The target was an acyl carrier protein from unclassified Betaproteobacteria, possibly just one domain of it.

Target sequence: MANELQQKIQRFILENYLFTDDPAALSPDESLLKQGIVDSTGMMQIIAFIEEELGVPVADEEMIPENLESVNKIVRFALSKLQTA

Starting nanobody, numbered sequentially along the chain: QVQLQESGGGLVQAGDSLRLSCAASGRTSSIKTMGWFRQAPGKEREFVAGIVWKLGVTHYADFVKGRFTISRDNVKNTVYLQMNSLKPEDTAVYYCAANTSVLLNQLRRNADYWGQGTQVTVSS

This is the structural model for those sequences.
């Protein structure tokens, strides 16, 4: 069973910030900021993409590394918001 | 059903600036990315710059980084290419392009919609 949301988020980051379609170029556990994949502007753009996909806002209090630091953390956070929506 | 209209091309001297515009009309709500390509005489068409329409993510080809800037006007459905410090090597037909995908890497490779092109000629 493929996680459609995980694939969308990973592909968005791969193809807009790393400019490749190779999934091996992005580990789902690595830090997007610390690895230099995105800067703070890029992180805000990723958050805006997620808000559009979910149809709900991400609160300032939720913009923390535990929720957003890696693809896996972002996916887990996004799924939890969909379950409580 | 998307139409792209380019404007702003012309003949200029080396070191000059030009600003190209591309207005989108028709079913523009389906457009997610827009950008610019160019084709010089005797060369293949090549990607210049692209932008994710709503989010503002940008990407530039290595050869124009630092001299050209892509931007957009959401109200006018228009994308711009500001070209500074023009060189004779920038002489080409410049094409506006657009995709229904939010992925800039896909736009860089091909586009769903194309303009007719506008000539930019930079003389020394």
């Amino acid at each position: 069973m493929a996680n459609e949301l995980q694939q969308k988020i990973q592909r968005f980051i791969l193809e807009n910030y790393l400019f490749t379609d190779d999934p091996a170029a992005l580990s789902p556990d690595e830090s997007l900021l610390k690895q230099g994949i995105v800067d703070s502007t890029g992180m805000m753009q990723i958050i805006a993409f997620i808000e559009e996909e979910l149809g709900v806002p991400v609160a300032d209090e939720e913009m923390i590394p535990e929720n957003l630091e890696s693809v896996n953390k972002i996916v887990r956070f996004a799924l939890s918001k969909l379950q409580t929506a | 059903q998307v139409q792209l209209q380019e404007s702003g091309g012309g003949l200029v001297q080396a070191g000059d600036s030009l600003r190209l515009s591309c207005a989108a009309s028709g079913r523009t709500s389906s457009i997610k990315t827009m950008g610019w390509f160019r084709q010089a005489p005797g060369k293949e068409r090549e990607f210049v710059a692209g932008i994710v329409w709503k989010l503002g993510v940008t990407h530039y080809a290595d050869f124009v980084k630092g001299r050209f800037t892509i931007s957009r006007d959401n109200v006018k459905n228009t994308v711009y290419l500001q070209m500074n410090s023009l060189k004779p090597e920038d002489t080409a037909v410049y094409y506006c392009a657009a995709n229904t995908s939010v992925l800039l890497n896909q736009l860089r490779r091909n586009a769903d919609y194309w303009g007719q092109g506008t000539q930019v000629t930079v003389s020394s």

Every structure here was computed, and every verdict on binding was drawn from those structures rather than from an experiment.

## Trial 1

We began with H59Y/R108E/R109Y. The binder's His59, in CDR2, lay against the target's Phe19. In CDR3, Arg108 grazed that ring and Arg109 formed a salt bridge with the target's Asp21.

The combination was computed to be highly unfavorable, with no reliable placement on the target. Trading two positive charges for a negative one near Asp21 may have been costly.

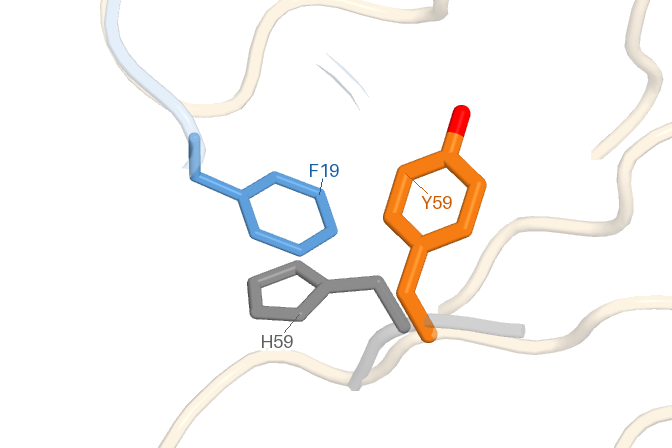
H59Y by target Phe19, overlaid on the earlier pose, with the old side chain gray, the new one orange and target residues blue. In every panel, a dashed line is a polar contact in that particular model; the text follows the consensus of the predictions, so the two can differ.

## Trial 2

Next came G56N/H59F/L104I. Gly56 in CDR2 brushed the target's Gln45, and His59 met its Phe19. Leu104 in CDR3 rested on the target's Asn16 and Phe19, hydrogen bonding to Asn16 through its backbone.

Affinity was expected to fall sharply, and the model could not settle on a complex. Isoleucine branches closer to the backbone than leucine, which might have disturbed that bond.

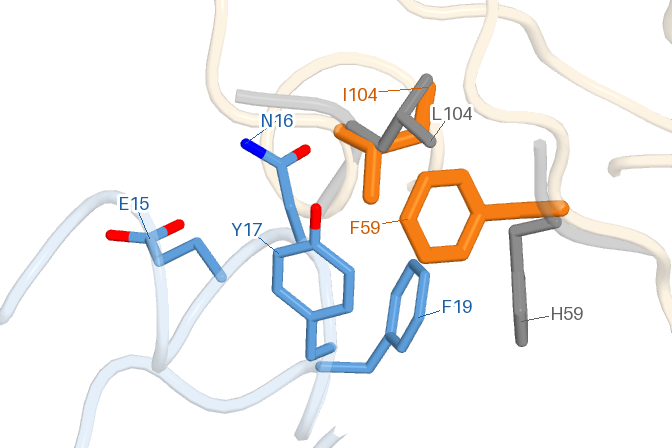
L104I/H59F on the earlier pose, near target Glu15, Asn16, Tyr17 and Phe19.

## Trial 3

In V52L/L103Y, Val52 of CDR2 had scarcely reached the target's Asn16, while Leu103 of CDR3 lay along its Arg11 and Glu15.

The pair was expected to reduce affinity. Leu52 reached the target's Phe12 and Tyr103 kept the old contacts, but the binder's Val102 left Phe12 and its Arg109 lost the Asp21 salt bridge. Those losses perhaps outweighed the gain, and the starting design stayed.

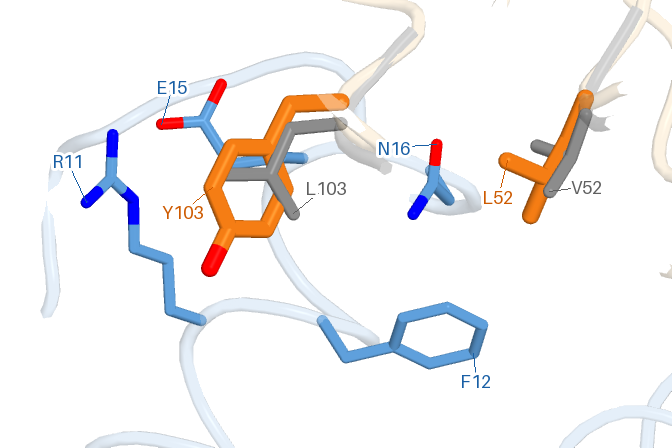
L103Y/V52L beside target Arg11, Phe12, Glu15 and Asn16.

## Trial 4

L55H/L104Y/N105Y changed Leu104 and two other binder residues. Leu55 in CDR2 sat on the target's Phe12, Ala48 and Phe49. Asn105 in CDR3 touched the target's Glu15, Phe19 and Thr20, sharing a backbone-to-backbone hydrogen bond with Glu15.

By the model, this variant was far less likely to bind, and its position was uncertain. Histidine may have been too polar for that hydrophobic patch, or the tyrosines too bulky.

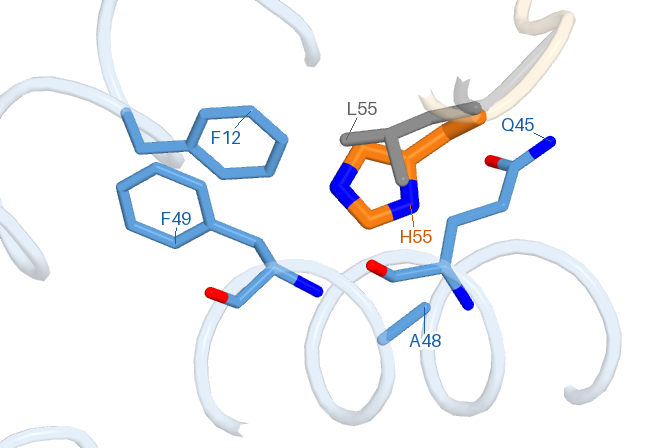
L55H on the earlier pose, among target Phe12, Gln45, Ala48 and Phe49.

## Trial 5

H59W/L104I/N105Y altered three binder residues that all leaned on the target's Phe19.

These edits were computed to be strongly unfavorable, and no dependable complex emerged. Two larger rings might have crowded Phe19, though Ile104 was also a suspect.

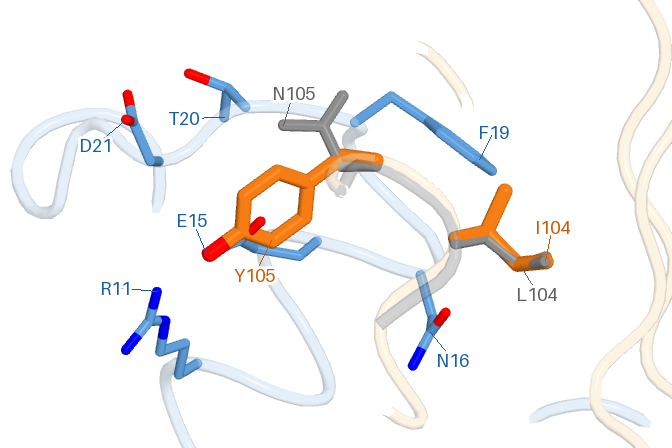
N105Y/L104I on the earlier pose, near target Glu15, Asn16, Phe19 and Thr20.

## Trial 6

L55Y/H59S/L104H replaced the leucine on the target's Phe12 patch and two binder residues covering its Phe19.

A large loss of affinity was expected, with the docking left unresolved. Each replacement brought a polar group to a largely nonpolar contact, which could have weakened both sites.

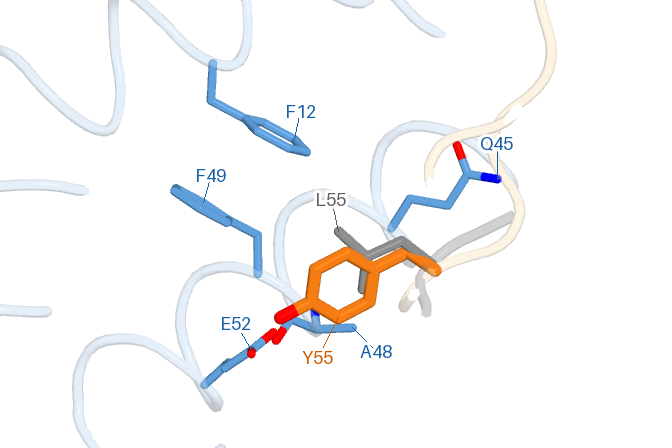
L55Y on the earlier pose, near target Phe12, Ala48, Phe49 and Glu52.

## Trial 7

H59F/R108M/R109H revisited the binder's His59 and Arg108, beside the target's Phe19, and Arg109, paired with its Asp21.

The model made binding much less likely and offered no trustworthy arrangement. Histidine is shorter than arginine and mostly neutral, so it probably could not sustain the salt bridge.

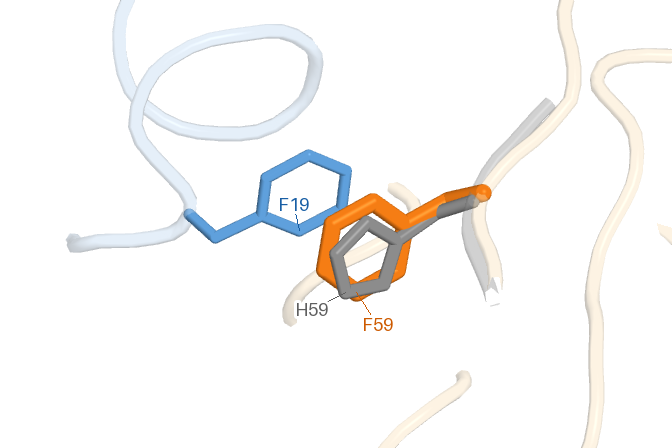
H59F on the earlier pose, next to target Phe19.

## Trial 8

L55F/L104G put a ring where Leu55 met the target's Phe12, Ala48 and Phe49, and removed the side chain resting on its Asn16 and Phe19.

This was computed to be very unfavorable, with no convincing fit. Glycine would leave a gap and loosen the loop, a plausible cause, although Phe55 was not tested alone.

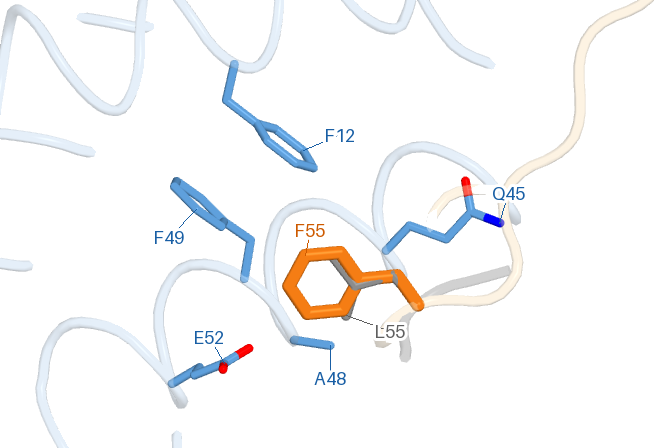
L55F on the earlier pose, near target Phe12, Ala48 and Phe49.

## Trial 9

H59K/L103D introduced charges where His59 touched the target's Phe19 and Leu103 lay along its Arg11 and Glu15.

The edits were expected to reduce affinity greatly, and the binder was not placed with confidence. Aspartate might have been repelled by Glu15 while offering little surface for packing.

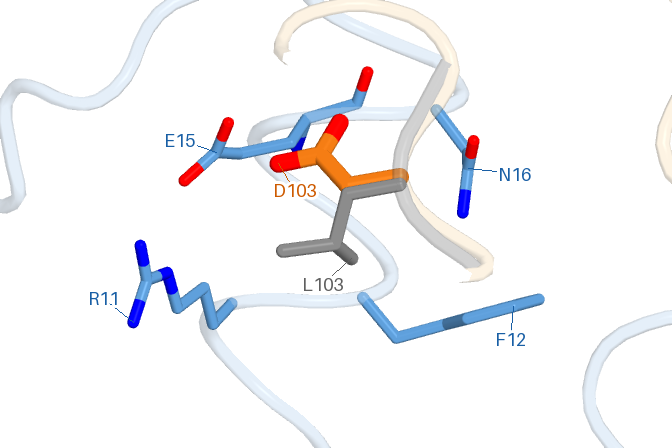
L103D on the earlier pose, near target Arg11, Phe12, Glu15 and Asn16.

## Trial 10

V102T/L103V/L104M changed three consecutive CDR3 residues. Val102 touched the target's Phe12 and, like Leu104, hydrogen bonded to its Asn16 through the backbone. Leu103 covered the target's Arg11 and Glu15.

Binding became far less likely, by the model, and no clear complex formed. Even modest changes of shape and polarity may have added up along this stretch.

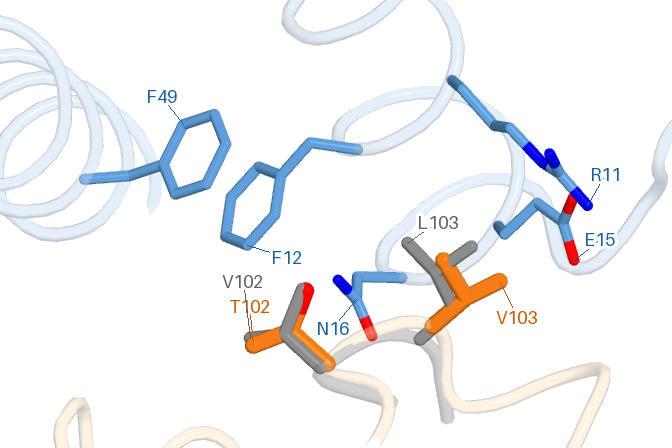
V102T/L103V on the earlier pose, near target Arg11, Phe12, Glu15 and Asn16.

## Trial 11

L103Y/N105S/Q106E also lay in CDR3. Leu103 rested on the target's Arg11 and Glu15, which Gln106 only skimmed, and Asn105 held the backbone bond to Glu15.

The set was expected to enhance affinity and became the best design so far. Tyr103 added the target's Phe12 to its contacts, while the binder's Val102 let go of it. Ser105 kept the backbone bond and made another hydrogen bond to Glu15. Glu106 formed a salt bridge with Arg11, and the binder's Arg108 gained a hydrogen bond to the backbone of the target's Phe19.

The new polar bonds probably outweighed two like-charge approaches, binder Glu106 to target Glu15 and binder Arg109 to target Arg11. No single edit could be credited.

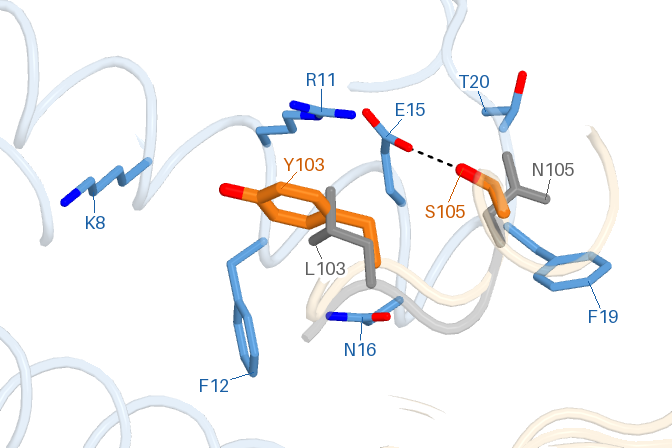
N105S/L103Y beside target Arg11, Phe12, Glu15, Phe19 and Thr20.

## Trial 12

On that new background came G56R/Y103W. Gly56 was barely in reach of the target's Gln45, and Tyr103 spanned its Arg11, Phe12 and Glu15.

The pair was computed to be heavily unfavorable, leaving the binding mode in doubt. Tryptophan may have been too wide, or arginine poorly accommodated in CDR2.

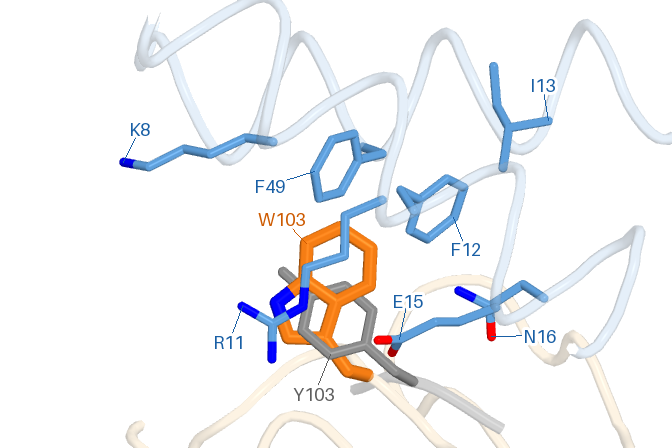
Y103W near target Lys8, Arg11, Phe12 and Glu15.

## Trial 13

L104W/S105R enlarged Leu104, on the target's Phe19, and Ser105, hydrogen bonded to its Glu15.

Affinity was expected to drop steeply, and no credible complex was found. Arginine could in principle pair with Glu15, but these positions held the backbone close to the target and probably had little spare room.

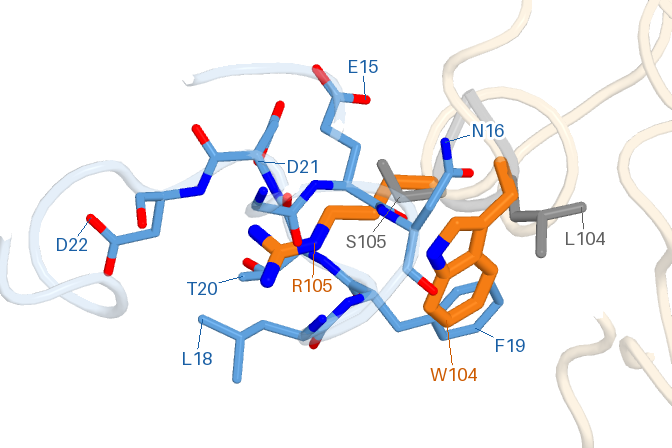
S105R/L104W on the earlier pose, near target Glu15, Asn16, Phe19 and Asp21.

## Trial 14

V52L/V102I added one carbon to each of two binder valines. Val52 hardly touched the target's Asn16, and Val102 bonded to it through the backbone.

By the model, this variant was more likely to bind, and both edits were kept. Leu52 reached the target's Phe12 and Ile102 preserved the hydrogen bond, although the binder's Leu55 slipped off the target's Ala48. Fuller cover of Phe12 may have helped. V52L and Tyr103 had fared poorly together in trial 3, so their value apparently depended on their neighbors.

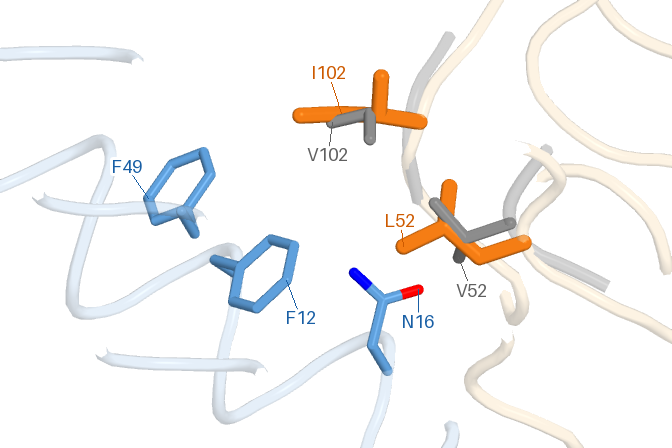
V102I/V52L beside target Phe12, Asn16 and Phe49.

## Trial 15

L104N/R108Y changed two binder residues touching the target's Phe19, with Arg108 also hydrogen bonded to its backbone.

The edits were expected to reduce affinity severely, and the model found no secure placement. Asparagine would offer less nonpolar surface, and tyrosine might not reproduce arginine's bond.

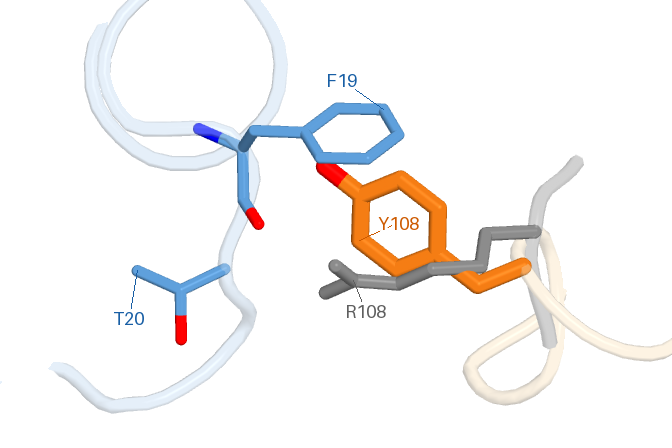
R108Y on the earlier pose, near target Phe19 and Thr20.

## Trial 16

K54N/G56L/H59Y lay entirely in CDR2. Lys54 formed a salt bridge with the target's Glu52, Gly56 grazed its Gln45, and His59 rested on its Phe19.

The combination was computed to be favorable and became the best design so far. Asn54 made no lasting contact, the backbone of Leu56 hydrogen bonded to Gln45, and Tyr59 stayed on Phe19. The new bond and larger ring may have repaid the lost salt bridge. H59Y was thus tolerable here, pointing toward the arginine edits as the trouble in trial 1.

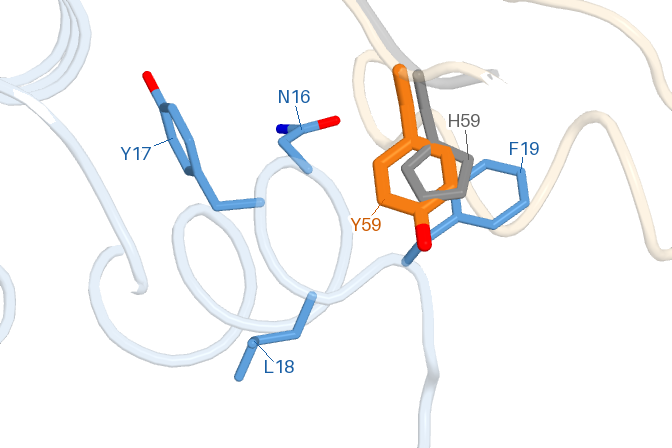
H59Y beside target Asn16, Tyr17, Leu18 and Phe19.

## Trial 17

Y59H/S105K/E106Q altered the binder's ring on the target's Phe19, its serine bonded to Glu15, and its glutamate paired with Arg11.

A large reduction in affinity was expected. His59 still met Phe19, and Lys105 kept the backbone bond to Glu15 but lost serine's additional one. Gln106 made no salt bridge, and the binder's Arg109 lost both a salt bridge to Glu15 and its packing on the target's Asp21. The thinner polar network was a likely cause.

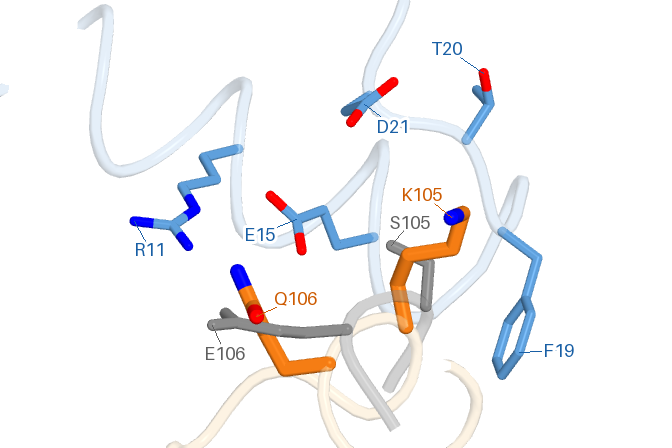
S105K/E106Q near target Arg11, Glu15, Phe19, Thr20 and Asp21.

## Trial 18

In V57L/I102F/R108V, Val57 of CDR2 had nestled against the target's Asn16, Tyr17 and Gln45. Ile102 bonded to Asn16, and Arg108 to the backbone of the target's Phe19.

This variant was much less likely to bind, by the model, and its orientation was unsettled. The larger residues may have crowded Asn16, while valine could not supply arginine's hydrogen bond.

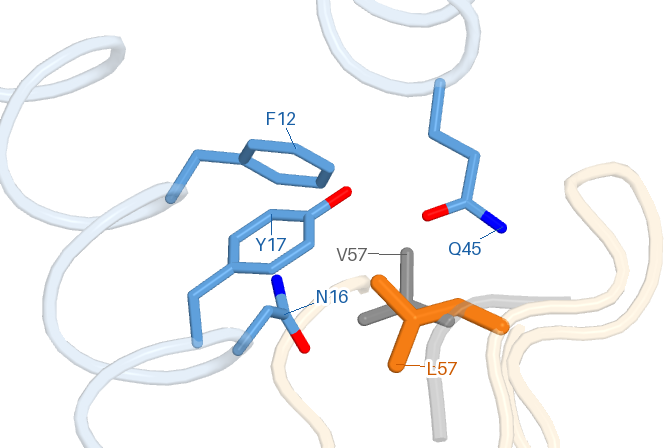
V57L near target Phe12, Asn16, Tyr17 and Gln45.

## Trial 19

V57S/Y59Q/Y103Q swapped in polar side chains for Val57, on the target's Tyr17, Tyr59, on its Phe19, and Tyr103, on its Phe12.

The set was computed to be strongly unfavorable, without a reliable complex. Removing nonpolar surface from three aromatic contacts at once was the likely reason.

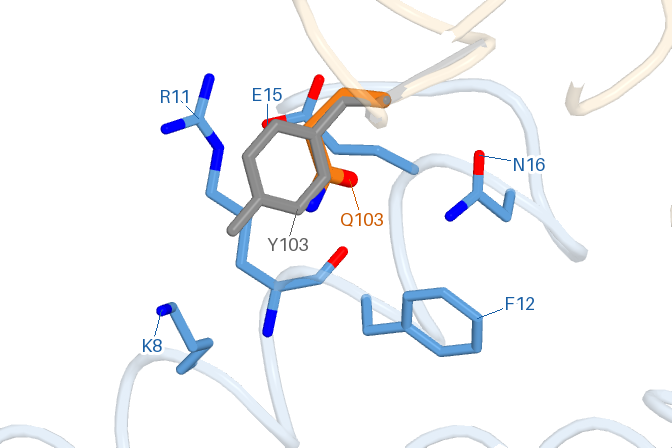
Y103Q on the earlier pose, near target Arg11, Phe12 and Glu15.

## What the target wanted

The best design overall came from trial 16 and carried V52L/K54N/G56L/H59Y/V102I/L103Y/N105S/Q106E. Its interface was modelled with confidence, and it was expected to bind far better than the start.

Final sequence: QVQLQESGGGLVQAGDSLRLSCAASGRTSSIKTMGWFRQAPGKEREFVAGILWNLLVTYYADFVKGRFTISRDNVKNTVYLQMNSLKPEDTAVYYCAANTSIYLSELRRNADYWGQGTQVTVSS

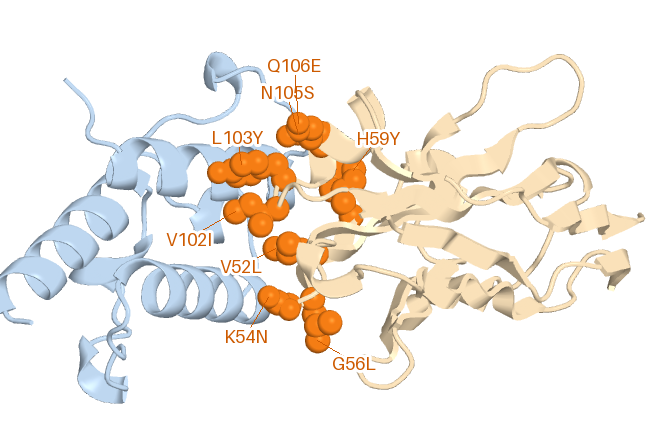
The final complex, with the target pale blue, the binder pale orange and side chains that differ from the start as orange spheres.

The predictions favored hydrophobic cover for the target's aromatic residues. The binder's Leu52, Leu55 and Tyr103 covered Phe12, with Leu55 also on Phe49, and its compact Val57 met Tyr17. The binder's Tyr59, Leu104 and framework Phe47 gathered around the target's Phe19.

They also favored close backbone contact, from binder positions 102 and 104 to the target's Asn16, 105 to its Glu15, and 55 and 56 to its Gln45. A small hydrogen-bonding serine suited position 105. Around these, the binder's Glu106 paired with the target's Arg11, its Arg109 with Glu15 and Asp21, and its Arg108 bonded to the Phe19 backbone.

The predictions argued against replacing Leu55, Val57, Leu104 or either arginine, putting bulk at 105, or making the aromatic contacts much more polar. Because edits always came in groups, these were warnings about combinations rather than verdicts on single residues.